A glutamate at the end of a helix marks this site on the HTH-type transcriptional activator hxlR, offering a negative charge beside exposed hydrophobic side chains. The binder is a nanobody. All structures and binding effects described here come from evaluating computed models, not from measurement.

Target sequence: MNSLQLQENLKKYTRIEDCPIRNVLSRFSSKWAMLILCVLSENEATRFNTIGKAIPDISPKVLTETLKNLETDGLVRRKLYAEIPPRVEYSLTELGQSLIPILNNLISWAMDNSAYISKRKKKKSDIH

Starting nanobody: EVQLVESGGGLVQPGGSLRLSCAASGRTFRVFRYGWFRQAPGKGRELVASISVIFNLEYYPDSVEGRFTISRDNAKRMVYLQMNSLRAEDTAVYYCAAADGLRPYDDFDYWGQGTQVTVSS

Folding the sequences together gives this model.
Amino acid sequence: MNSLQLQENLKKYTRIEDCPIRNVLSRFSSKWAMLILCVLSENEATRFNTIGKAIPDISPKVLTETLKNLETDGLVRRKLYAEIPPRVEYSLTELGQSLIPILNNLISWAMDNSAYISKRKKKKSDIH
Amino acid sequence: EVQLVESGGGLVQPGGSLRLSCAASGRTFRVFRYGWFRQAPGKGRELVASISVIFNLEYYPDSVEGRFTISRDNAKRMVYLQMNSLRAEDTAVYYCAAADGLRPYDDFDYWGQGTQVTVSS
């Protein structure tokens, strides 16, 4: 990497439109995206209806849209098997798999601190 | 952490049935998946059933699908393996396992001591 290329890469993160938080993290931080990633992390390949069964409160429309966005972002792979009848399965890409340890850390933090957070919310609500 | 204690193993005739139990204790609220493995002498451990705690999705390899069923009783903190139509090749030590957090379907953190299942006439 030459000096000019390094300077251009550093400038990339000073503009709002190039912010990784706004552009990348926001796309998979939604409830549905995180739940789908969790389901796919527990199975090597999963059919659409099986994901829907695992998340019974998601509508088919929202499931379709969220899966399409995750595929576009390179976190989820959709594979069509040319058999009779056709079979479609979803799985995590290598990039999607690399995210799972990070999600694990966040979920573990939430589990360890949920009682404390819930206790403070109740205390604030009671005062109000 | 999580402690697992298996029971229910024993001697059974081919074609018979057996129900294994696994009592879980400790920080079980952090368990995302329970599984059953088996290990025959001189062979590696083989996953034979697993169940996702959050999503209630079950997994079975082809060798036992249709014959084995995993289930849970959350109130009792018990995990079960119902084994039907048993064959001689099902003879093994069976282990209960638990995963703390998101893991690949065959990657587990905690293990029981095992219970022997022997299928012979």

Numbering runs sequentially along each chain, not by an antibody scheme. The glutamate, target E42, initially meets R33 of the binder's CDR1 loop and S52 and F55 of CDR2. Binder R30 forms a salt bridge with target D112, while F32 and the CDR3 residue L102 lie against target I107 and its neighbours. Every substitution is in the binder, and each mutant is compared with the reference, the best design so far.

## G101L

In CDR3, G101 only grazes target N104. The interface after G101L is predicted to be about as stable as before, so the reference stands. The leucine packs against N104, but binder L102 loses target I100, which may cancel the gain.

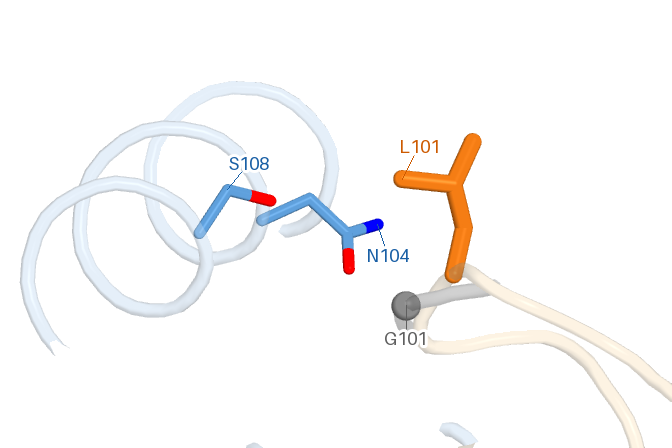
G101L beside target N104 and S108, with the old residue in gray, the new in orange and the target in blue. Throughout, dashed lines are the polar contacts of just the one model drawn; the text follows the consensus of the predictions, so the two can differ.

## S52V

S52 hydrogen-bonds to target E42. According to the prediction, S52V makes the binder worse at holding the target. The mutant cannot be placed reliably, but valine's lack of a hydroxyl for that bond is a likely cause.

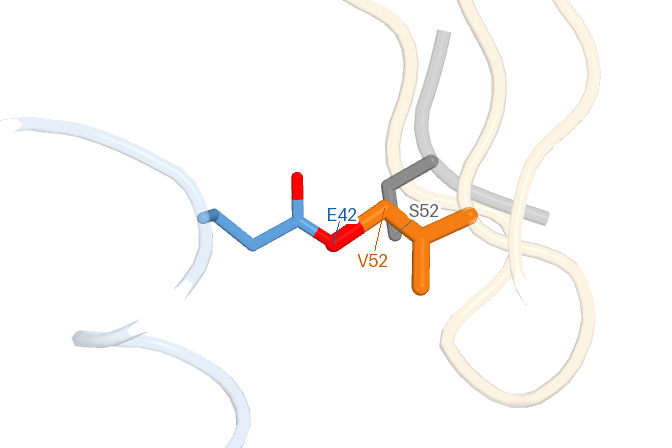
S52V beside target E42.

## L57M, G101N and R103Y

L57 in CDR2 rests on target T50 and A54; G101 grazes target N104, and R103 skims target S41, E42 and N104. The model indicates essentially unaltered binding, and the substitutions are not kept. M57 shifts to target V39 and A54, N101 stays marginal, and Y103 bonds to target Q97 and packs against I100. Lost hydrogen bonds from binder R33 and S52 to target E42 may offset these additions.

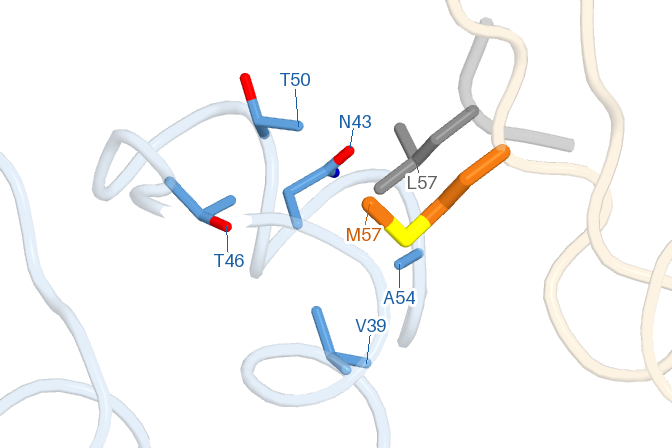
L57M among target V39, N43, T46, T50 and A54.

## F32R

F32 covers target I107 and M111. The modelled interface after F32R is plausibly less stable. No dependable structure emerges, though a charged side chain probably suits this hydrophobic patch poorly.

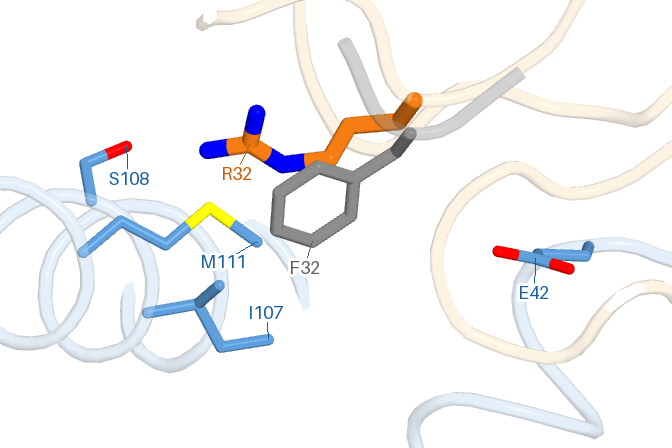
F32R near target E42, I107, S108 and M111.

## R33K, L57I and D100N

R33 forms a salt bridge and a hydrogen bond with target E42, L57 touches target T50 and A54, and binder D100 has no steady partner on the target. The prediction has this mutant holding the target less well. Its bound arrangement is uncertain, and no single substitution can be blamed.

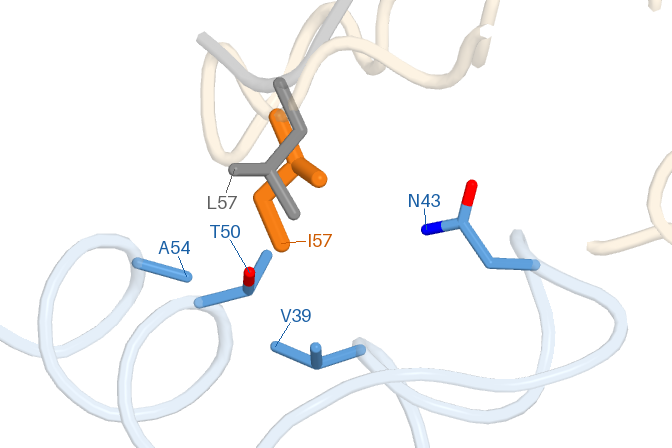
L57I among target V39, N43, T50 and A54.

## F32W

This substitution enlarges the ring lying on target I107 and M111. The model gives improved binding, and the mutant becomes the reference. W32 retains only I107, and binder R33 loses its bond to the target backbone. However, binder Y59 reaches target N43, L102 reaches target L103, and Y105 gains a backbone-to-backbone hydrogen bond with target S41. The benefit may therefore come from reseating the nanobody.

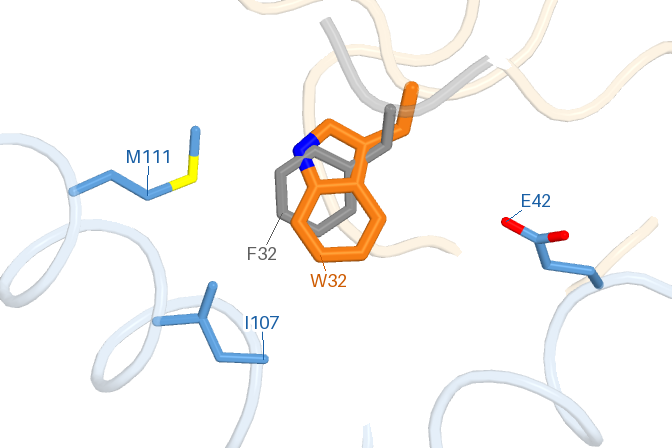
F32W near target E42, I107 and M111.

## L57H

L57 sits against target T50 and A54. After L57H, the interface is expected to be far less stable. No trustworthy placement is found; a polar, rigid imidazole may fit badly against these small side chains.

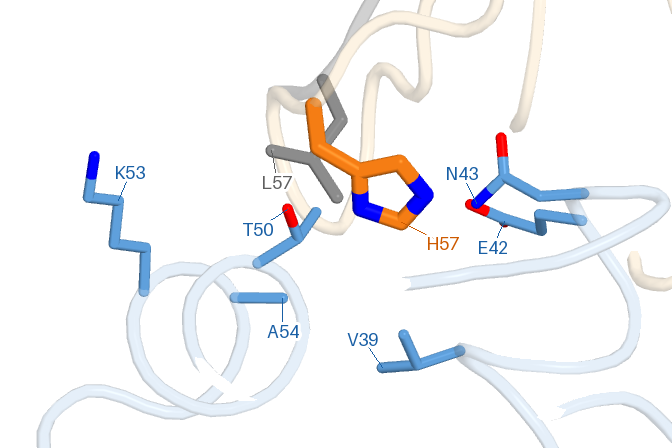
L57H among target V39, E42, N43, T50, K53 and A54.

## W32M

W32 leans on target I107. According to the prediction, W32M weakens the binder's hold. Methionine touches both I107 and M111, yet the contacts that binder Y59, L102 and Y105 gained with tryptophan disappear, supporting an indirect role for the larger ring.

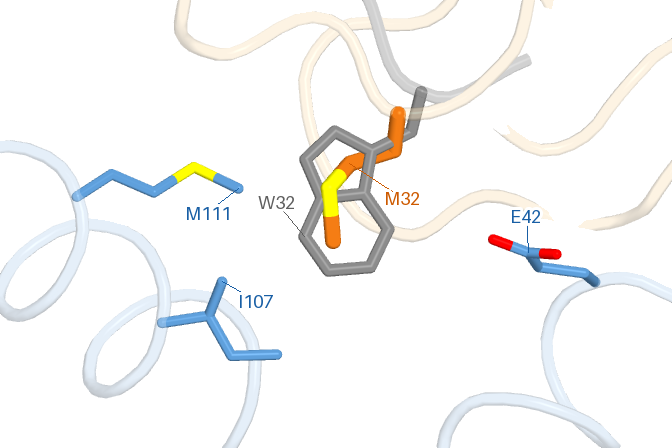
W32M near target E42, I107 and M111.

## P104L

P104 in CDR3 scarcely reaches target S41, Q97 and I100. Modelled binding is greatly improved by P104L, which joins F32W in the reference. Leucine packs against those same residues, and the backbone of binder R103 now bonds to target S41. The longer side chain probably fills unused space, while removing proline may let the loop settle.

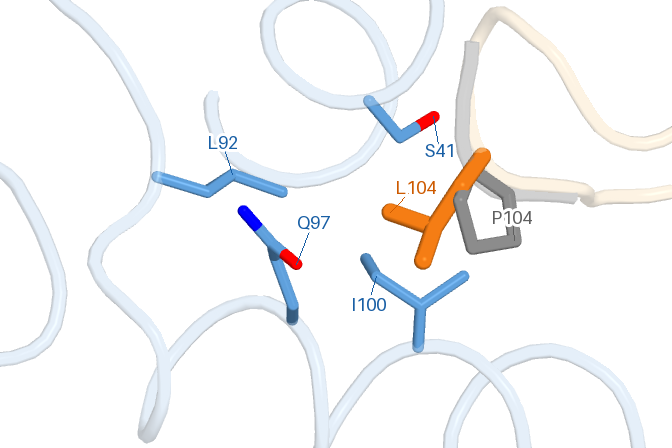
P104L among target S41, L92, Q97 and I100.

## L102F

L102 nestles among target C38, I100, L103 and N104, its backbone bonded to N104. The computed interface after L102F is plausibly less stable. Phenylalanine keeps that bond but trades target I100 and L103 for I107, and binder R103 loses its bond to target S41. The ring seems too bulky to sit where leucine does.

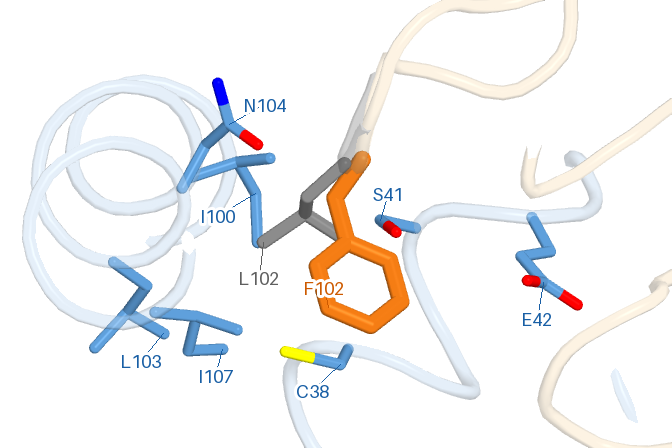
L102F among target C38, I100, L103, N104 and I107.

## W32M, R33K and Y105W

W32 touches target I107, and R33 target E42. Y105 lies along target E42, N43 and E44, with hydrogen bonds to S41 and E44. Together the substitutions are predicted to loosen the binder's hold. M32 makes only glancing contact, K33 adds a bond to the target E42 backbone, and W105 loses the E42 packing and E44 bond. Binder S52 and R103 also lose hydrogen bonds. W32M, already unfavorable alone, may contribute.

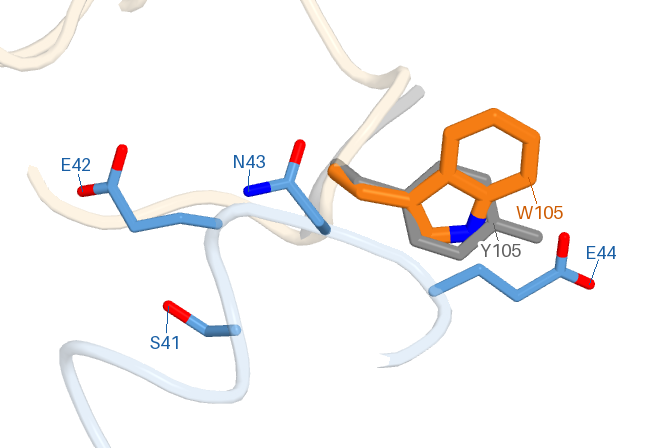
Y105W along target S41, E42, N43 and E44.

## Y105N

Y105 spans target S41 to E44, where the helix gives way to a loop. The model reports impaired binding for Y105N. Asparagine preserves the backbone bond and the packing against target E42 and N43 but loses E44, suggesting that the ring's reach matters.

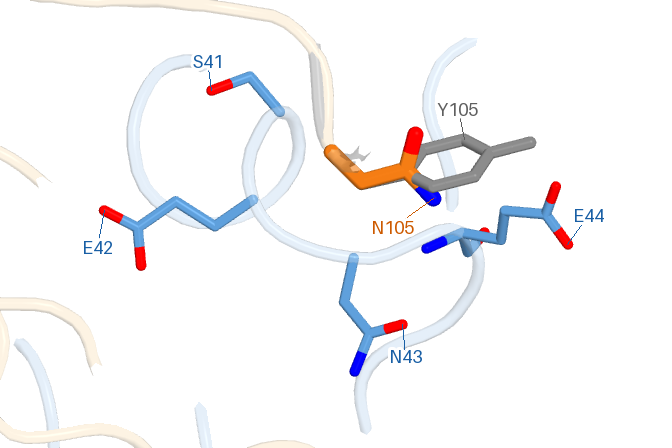
Y105N along target S41, E42, N43 and E44.

## F55Q, Y59G and L102A

F55 covers target C38, V39, E42 and A54, Y59 touches target N43, and L102 sits between target C38 and the helix bearing I100. The predicted interface is far less stable, with no reliable bound geometry. Loss of so much nonpolar surface is a likely cause, although the individual effects cannot be separated.

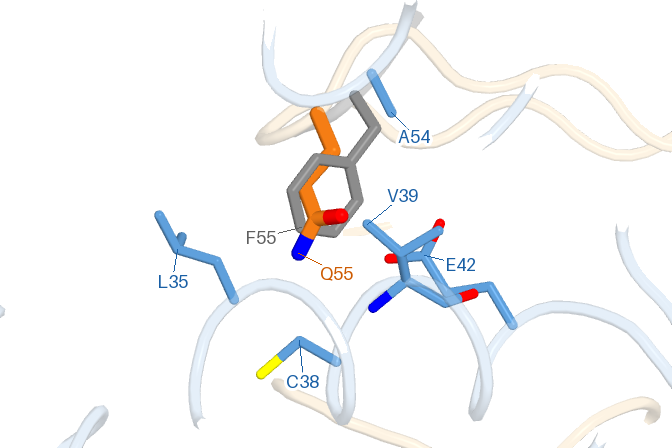
F55Q among target L35, C38, V39, E42 and A54.

## R33I

In the current reference, R33 simply packs against target E42. According to the prediction, R33I leaves the binder no better or worse at holding the target, and arginine stays. Isoleucine hardly reaches E42, but binder W32 and Y59 acquire hydrogen bonds to it, perhaps compensating.

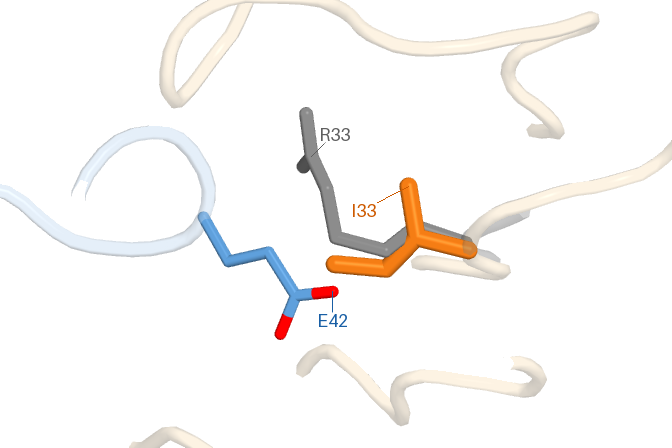
R33I beside target E42.

## F29D, W32F and Y105W

F29 in CDR1 has no steady target contact, W32 touches target I107, and Y105 spans target S41 to E44. Computed binding improves, and all three substitutions enter the reference. D29 stays off the interface, F32 regains target M111, and W105 keeps the tyrosine's contacts while adding target Q97. Binder R30 also gains target M111, and Y59 engages target E42. The broader coverage may explain the result, but no substitution earns sole credit: Y105W also appears in an unfavorable mutant, and W32F reverses an earlier gain.

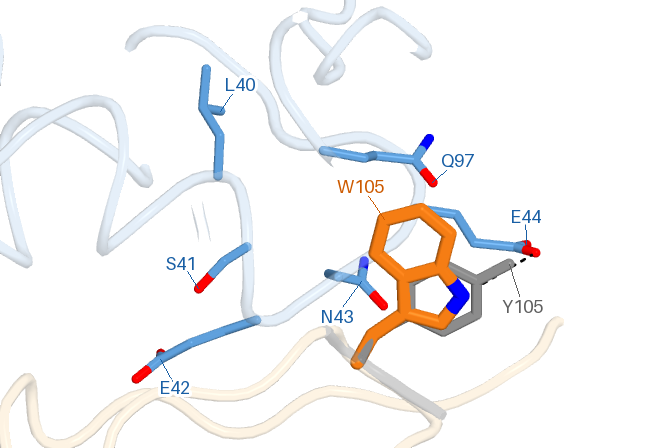
Y105W among target L40, S41, E42, N43, E44 and Q97.

## W105N

W105 covers target E42, N43, E44 and Q97. The interface after W105N is predicted to be less stable, so tryptophan stays. Asparagine retains only the backbone bond to target S41, and binder Y59 releases target E42. Again, a small polar side chain appears unable to replace a ring here.

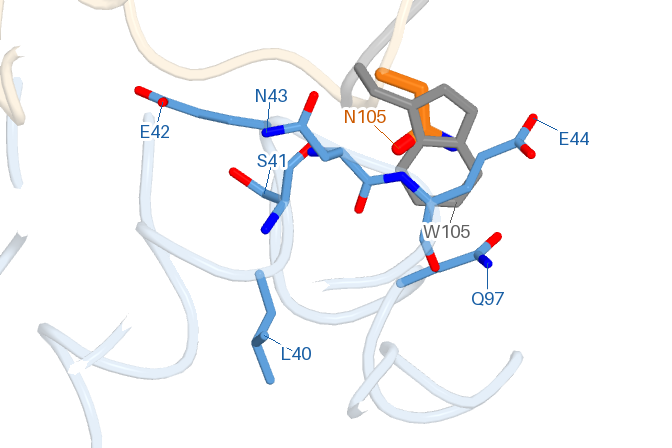
W105N among target L40, S41, E42, N43, E44 and Q97.

## The resulting design

The best design carries F29D, P104L and Y105W, with position 32 restored to phenylalanine. Its interface is modelled with confidence, and its predicted binding is far better than that of the start.

Final nanobody: EVQLVESGGGLVQPGGSLRLSCAASGRTDRVFRYGWFRQAPGKGRELVASISVIFNLEYYPDSVEGRFTISRDNAKRMVYLQMNSLRAEDTAVYYCAAADGLRLWDDFDYWGQGTQVTVSS

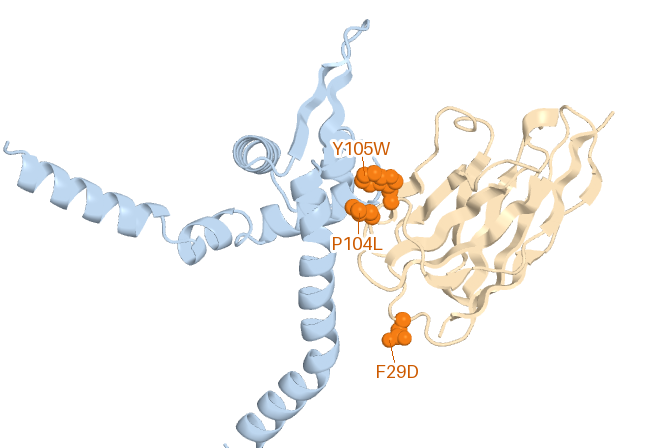
The final complex, with the target in pale blue, the binder in pale orange and side chains that differ from the start as orange spheres.

The predictions favor a close-fitting, hydrophobic CDR3: leucine at 102 against target C38 and I100, leucine at 104 against target S41, Q97 and I100, and a large aromatic at 105 along the target's N43–E44 loop. Backbone hydrogen bonds to target S41 and N104 accompany this packing. They also favor an aromatic at binder position 32 over target I107, with the choice of ring possibly depending on context.

Target E42 is best met by hydrogen-bond donors such as binder S52 and Y59, whereas arginine at 33 appears replaceable. Binder F55 and L57 supply nonpolar cover around target A54, although F55 is never varied alone. The changes to avoid in the binder are arginine or methionine at 32, loss of the hydroxyl at 52, histidine at 57, a bulky ring at 102 and a short polar side chain at 105.